The starting design is a nanobody modelled against a DUF7683 domain-containing protein from the Rhizobium/Agrobacterium group, and it sits on the target using both its CDR loops and its framework.

Target sequence: MQKVERYIASFEKTGSRLLIKKVRIPGDDLEYLKTIFAVKDDDPCMYDYYDLTEDLAEKLIERYGFEFSFSEFDYALGAEAV

Starting nanobody: QVQLVESGGGLVQAGGTLKLSCAASGSILRFIFMAWYRQAPGKQRELVASISGGGNTIYADSVKGRFTISKDNAENTLYLRMNSLKPEDTAVYYCKAAELRGGRFYDYWGQGTQVTVSS

Co-folded model of the target and the binder:
Amino acid sequence: MQKVERYIASFEKTGSRLLIKKVRIPGDDLEYLKTIFAVKDDDPCMYDYYDLTEDLAEKLIERYGFEFSFSEFDYALGAEAV
Amino acid sequence: QVQLVESGGGLVQAGGTLKLSCAASGSILRFIFMAWYRQAPGKQRELVASISGGGNTIYADSVKGRFTISKDNAENTLYLRMNSLKPEDTAVYYCKAAELRGGRFYDYWGQGTQVTVSS
């Protein structure tokens, strides 16, 4: 498996919908992420983007202490090569 | 409404080079994610390479150092340059793009292009 850093990406809800912020998920926590996201069969390493619902966000707050504002932003889990 | 059309596949001998193209019917600036997947006979489809809207790339270990993903925003085209091809690279290669619309991600797939690498 290629080494990657995982992050929660924030996107503006309107306008350009550009990625405006990335918050790193500490360590290599792939196995935990697989327990809360519906992992695609053809992406077992979770290299694709996965949208973050408010229900899933509560789990991430509990585990990592992230902050979310779903009134202003959409969020997704992403990966970048190191 | 988005159409993705792959081209550039074919038969090549091991060690050879191919360049795949994926032409989009509209601006690719709308996509936050584009990728190449492949499916070999009797195998699950797998991610080969991806590129984010910001240009960050990821490669499967099996192709890293041999394949290069790129895009041309002006031509609305995604590319995969495949060097040092091996028989195990034989597969149908699919273009994928994702956009965020109304708080939801929507995936678009091309029809695939066959790559066959002979020993």

Numbering is sequential along each chain, not by an antibody scheme. The binder's Ile32 and Leu100 rest on target Phe11, its Phe33 and Phe105 on target Tyr49, and its Leu47 and Ile58 on target Tyr47. Binder Arg45 and Lys96 form salt bridges with target Asp42 and Asp48, respectively.

All structures and outcomes here are computed from models of the interface, not measured. Each variant is built on and compared with the template, meaning the best design so far.

## Variant 1: positions 33 and 103

Leucine in place of Phe33 (CDR1), with glutamine in place of Gly103 (CDR3), is predicted to bind worse. Phe33 lies against target Asp48 and Tyr49, while Gly103 only grazes target Asp74. The variant yields no reliable binding pose, so neither mutation can be singled out.

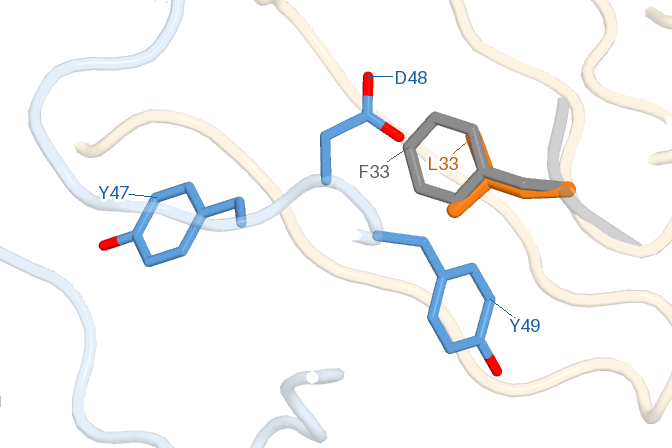
Leucine in place of Phe33 near target Tyr47, Asp48 and Tyr49, with the old side chain gray, the new one orange and target residues blue. Here and below, any dashes link polar atoms that lie close in one sampled model; only those that persist from model to model count as bonds in the text.

## Variant 2: positions 56, 59 and 104

With histidine in place of Asn56, glutamine in place of Tyr59 (both CDR2) and histidine in place of Arg104 (CDR3), predicted affinity is lower. In the template, these residues respectively touch target Glu80, make a backbone hydrogen bond to Gln2 and brush Asp51. The modelled complex is too uncertain to show which change matters.

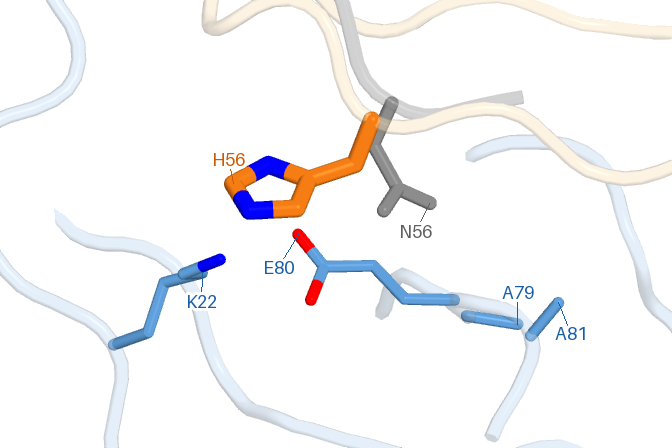
Histidine in place of Asn56, with target Lys22, Ala79, Glu80 and Ala81.

## Variant 3: position 33

Threonine in place of Phe33 is predicted to be damaging. No dependable pose emerges, but this mutation comes alone, so the cost belongs to position 33. A small polar side chain probably cannot replace the ring's broad contact with target Asp48 and Tyr49.

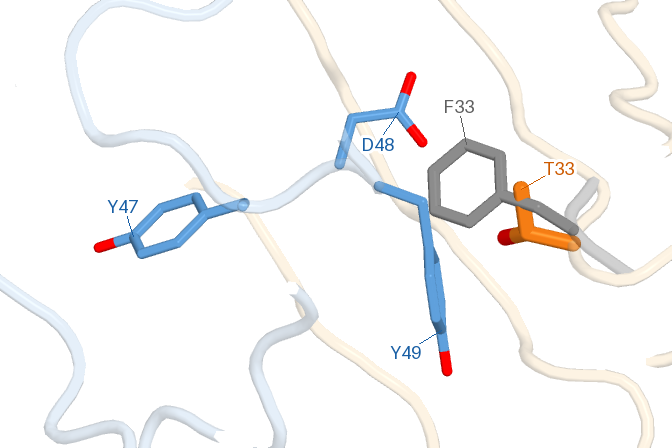
Threonine in place of Phe33, beside target Tyr47, Asp48 and Tyr49.

## Variant 4: positions 52 and 104

Aspartate in place of Ser52 (CDR2) plus lysine in place of Arg104 is expected to give a weaker binder. The original residues only skim target Tyr49 and Asp51, respectively. The variant cannot be placed with confidence, and such light contacts do not explain the loss.

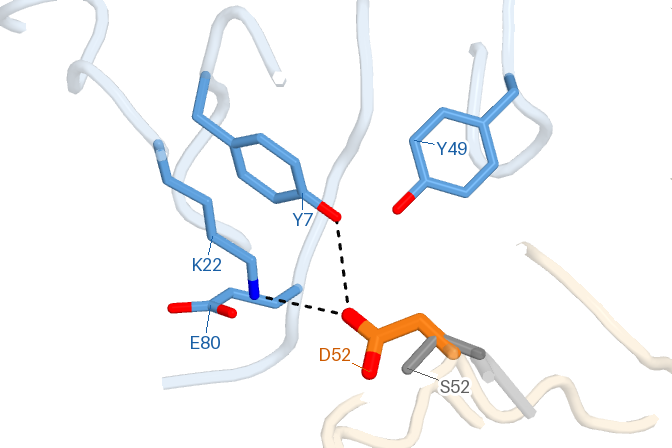
Aspartate in place of Ser52, with target Tyr7, Lys22, Tyr49 and Glu80.

## Variant 5: positions 54 and 101

Aspartate in place of Gly54 (CDR2), with glutamine in place of Arg101 (CDR3), is predicted to be advantageous. Gly54 has no lasting contact, whereas Asp54 meets target Leu19 and forms a salt bridge with Lys22. Binder Asn56 also gains a hydrogen bond to target Glu80. Gln101 gives up a faint contact with target Arg17, possibly easing repulsion between like charges. The two mutations share the credit and enter the template.

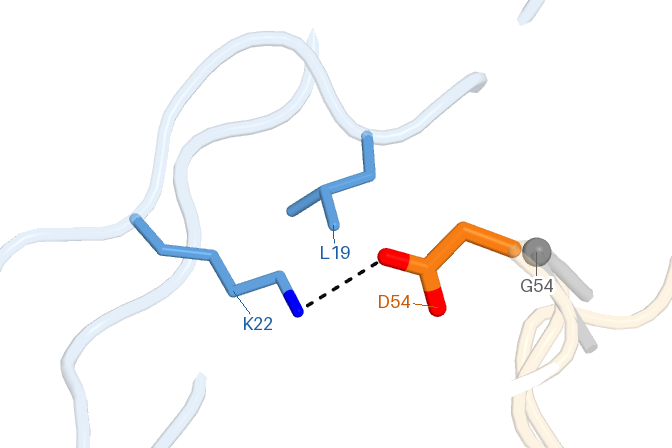
Aspartate in place of Gly54, beside target Leu19 and Lys22.

## Variant 6: position 29

Asparagine in place of Leu29 (CDR1) is predicted to be tolerated, with little change either way. Neither side chain consistently reaches the target, which likely explains the indifference. The template keeps leucine.

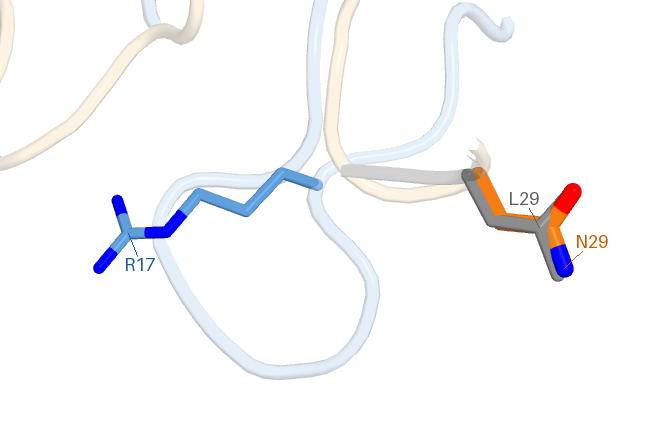
Asparagine in place of Leu29, with target Arg17.

## Variant 7: position 54

Leucine in place of Asp54 lowers predicted affinity. The salt bridge to target Lys22 disappears, and leucine makes only glancing contact with target Leu19. This suggests that the site rewards a negative charge more than hydrophobic bulk, so Asp54 stays.

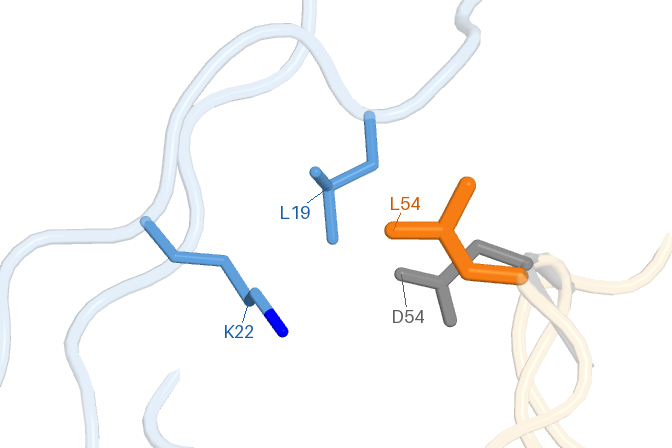
Leucine in place of Asp54, near target Leu19 and Lys22.

## Variant 8: position 105

Methionine in place of Phe105 (CDR3) is predicted to bind better. In the current template, the ring touches target Asp51 and Ala76. Methionine instead lies along Tyr49, Tyr50 and Asp51, adding a backbone hydrogen bond to Asp51, while binder Ser52 settles against target Tyr49. A flexible side chain may let the loop fit more closely. Met105 is carried forward.

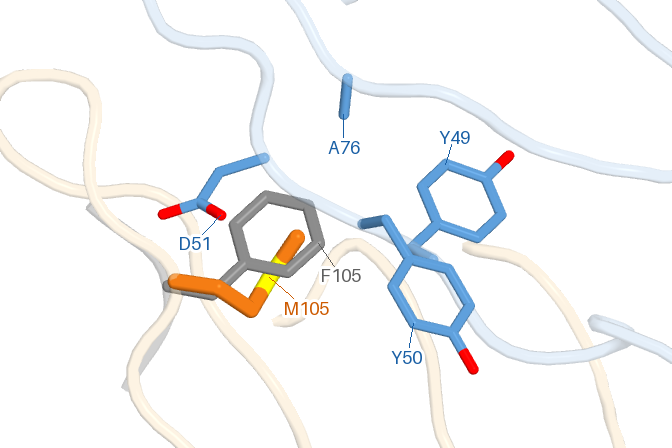
Methionine in place of Phe105, among target Tyr49, Tyr50, Asp51 and Ala76.

## Variant 9: position 58

Asparagine in place of Ile58 (CDR2) is expected to make a much weaker binder. Isoleucine contacts target Tyr47, Ala79 and Glu80. Asparagine hydrogen-bonds to the backbone of Ala79 and Ala81 but leaves Tyr47. Binder Leu47 also loses that tyrosine, and binder Ser52 loses target Tyr49. The new polar bonds apparently cannot repay the lost hydrophobic packing.

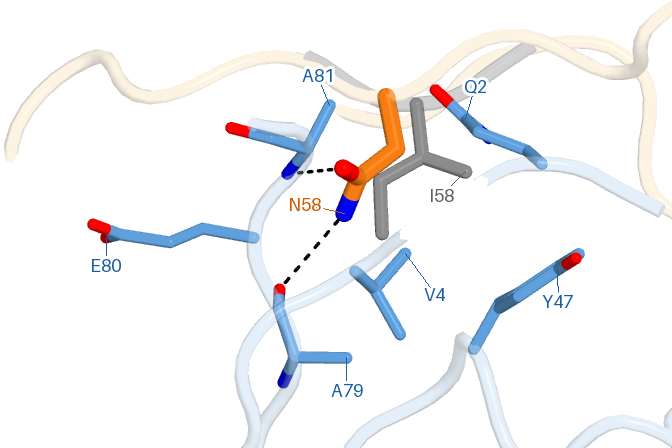
Asparagine in place of Ile58, with target Gln2, Val4, Tyr47 and Ala79 to Ala81.

## Variant 10: positions 59 and 102

Phenylalanine in place of Tyr59, with aspartate in place of Gly102 (CDR3), leaves predicted affinity about the same. Phe59 keeps the backbone hydrogen bond to target Gln2, which needs no side-chain hydroxyl. Asp102 turns a marginal contact with target Asp74 into a backbone hydrogen bond, without net benefit. Neither is kept.

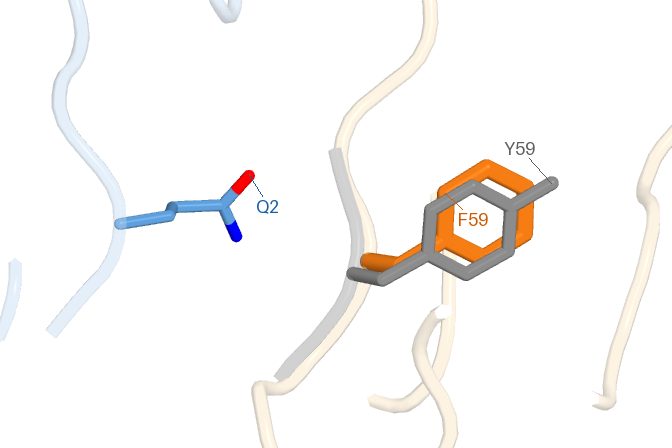
Phenylalanine in place of Tyr59, near target Gln2.

## Variant 11: position 58

With phenylalanine in place of Ile58, predicted affinity is higher. The ring keeps target Tyr47 and trades Ala79 and Glu80 for Gln2 and Val4. Framework Asp61 gains hydrogen bonds to target Gln2 while losing its bond to Met1, and binder Ser52 and Asp54 slip off target Tyr49 and Leu19. Together with the asparagine result, this suggests that the site prefers a large hydrophobic group. Phe58 joins the template.

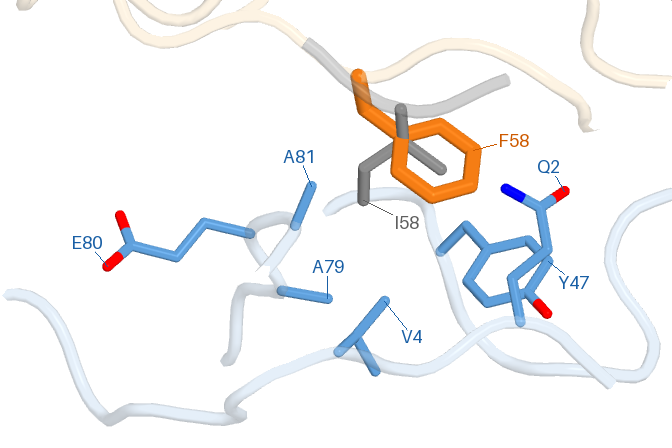
Phenylalanine in place of Ile58, with target Gln2, Val4, Tyr47 and Ala79 to Ala81.

## Variant 12: position 102

Arginine in place of Gly102 is predicted to be neutral. Like glycine, it only brushes target Asp74, and no salt bridge forms. An opposite charge nearby does not guarantee a pairing, and the template is unchanged.

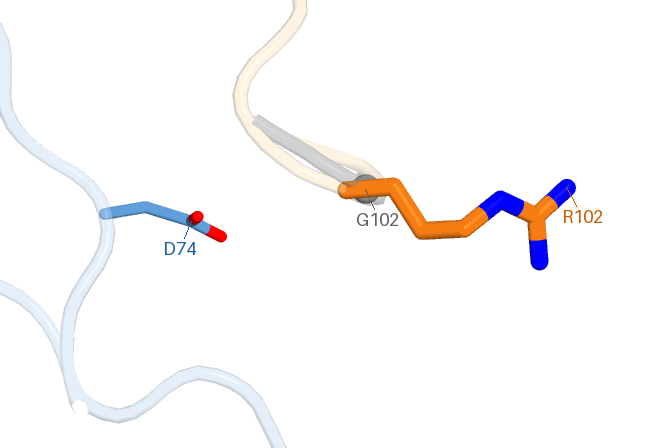
Arginine in place of Gly102, near target Asp74.

## Variant 13: positions 32, 98 and 102

Valine in place of Ile32 (CDR1), serine in place of Ala98 and serine in place of Gly102 (both CDR3) are together expected to give a stronger binder. Val32 retains isoleucine's contacts with target Phe11 and Tyr49, position 98 stays off the target, and 102 still grazes Asp74. Binder Met105 even loses target Tyr50, so the contacts do not account for the gain. All three are carried forward.

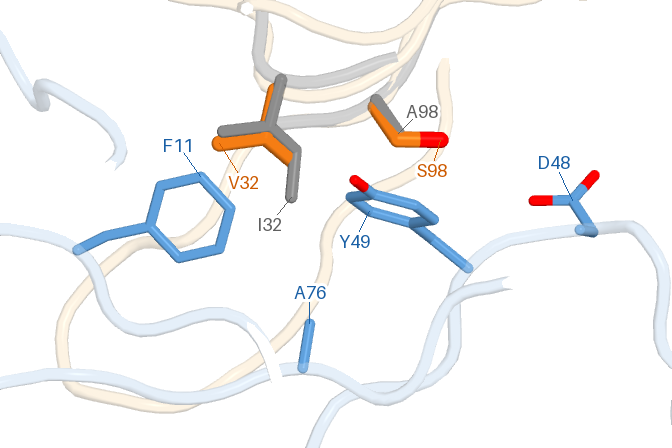
Valine in place of Ile32 and serine in place of Ala98, with target Phe11, Asp48, Tyr49 and Ala76.

## Variant 14: positions 59, 102 and 107

Arginine in place of Tyr59, asparagine in place of Ser102 and glycine in place of Asp107 (CDR3) are predicted to be severely damaging. Positions 59 and 102 keep their contacts, but the salt bridge from Asp107 to target Lys40 vanishes. Binder Tyr37 also loses its contact with target Asp42, while Asp61 and Met105 lose hydrogen bonds to target Gln2 and Asp51. The missing salt bridge is a plausible cause, though it is not tested alone.

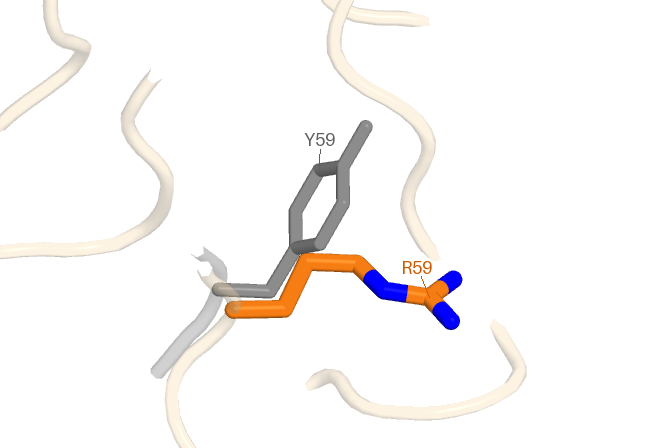
Arginine in place of Tyr59, with no target residue close enough to be drawn.

## Variant 15: positions 54, 56 and 100

With glycine in place of Asp54, leucine in place of Asn56 and isoleucine in place of Leu100 (CDR3), the nanobody is predicted to bind far worse. The mutations remove the groups that pair with target Lys22 and Glu80, and reshape the side chain resting on Phe11. No trustworthy pose results, so the blame cannot be divided.

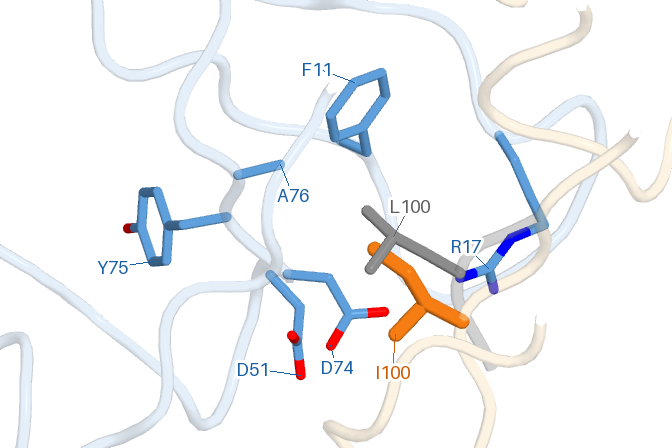
Isoleucine in place of Leu100, with target Phe11, Arg17, Asp51 and Asp74 to Ala76.

## Variant 16: positions 33 and 56

Leucine in place of Phe33 plus valine in place of Asn56 gives lower predicted affinity. Leu33 holds target Tyr49 but no longer reaches Asp48. Val56 cannot make asparagine's hydrogen bond to target Glu80, and binder Asp54 loses its salt bridge with target Lys22. Either mutation could contribute, and neither is kept.

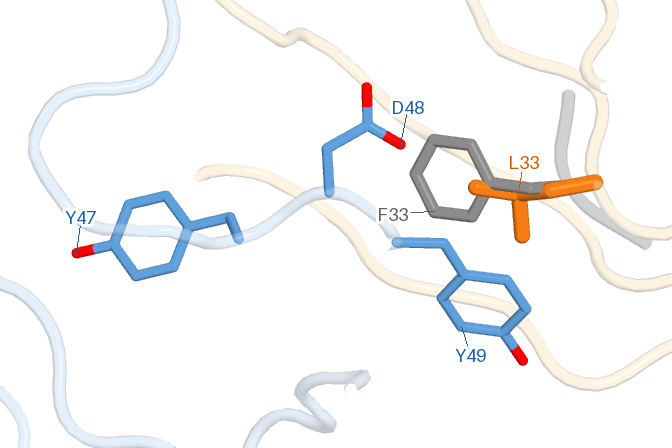
Leucine in place of Phe33, beside target Tyr47, Asp48 and Tyr49.

## What the predictions favor

The best design is variant 13, which has a confidently modelled interface and is predicted to bind far better than the start. It carries Val32, Asp54, Phe58, Ser98, Gln101, Ser102 and Met105.

Final nanobody: QVQLVESGGGLVQAGGTLKLSCAASGSILRFVFMAWYRQAPGKQRELVASISGDGNTFYADSVKGRFTISKDNAENTLYLRMNSLKPEDTAVYYCKASELQSGRMYDYWGQGTQVTVSS

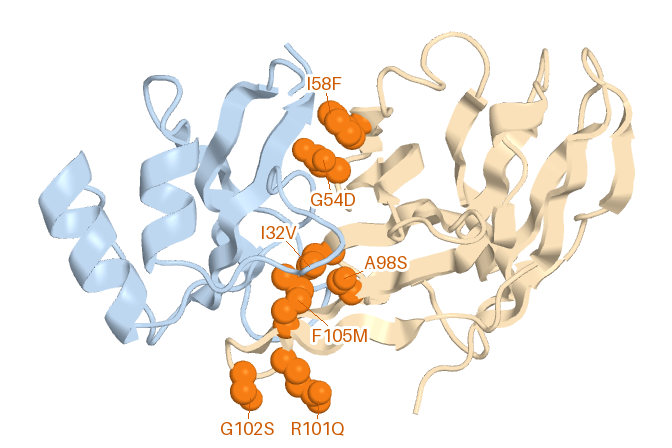
The final complex, with the target pale blue, the binder pale orange and side chains that differ from the start as orange spheres.

The predictions favor hydrophobic cover for the target's aromatic residues. That means an aromatic ring at binder position 58, alongside Leu47, for target Tyr47, and Phe33 with a flexible Met105 for target Tyr49. Aliphatic side chains at 32 and 100 cover target Phe11.

Around these, the models favor matched polar partners: binder Asp54 for target Lys22, Asn56 for Glu80, Asp107 for Lys40, Arg45 for Asp42, Tyr37 and Lys96 for Asp48, and Asp61 for Gln2. Of these, only position 54 is tested alone. Positions 29 and 102 appear permissive.

The changes to avoid are small polar residues at 33 or 58 and a hydrophobic replacement for Asp54. Less certainly, since they appear only in combinations, the predictions also disfavor replacing Asn56 or removing the charge at 107.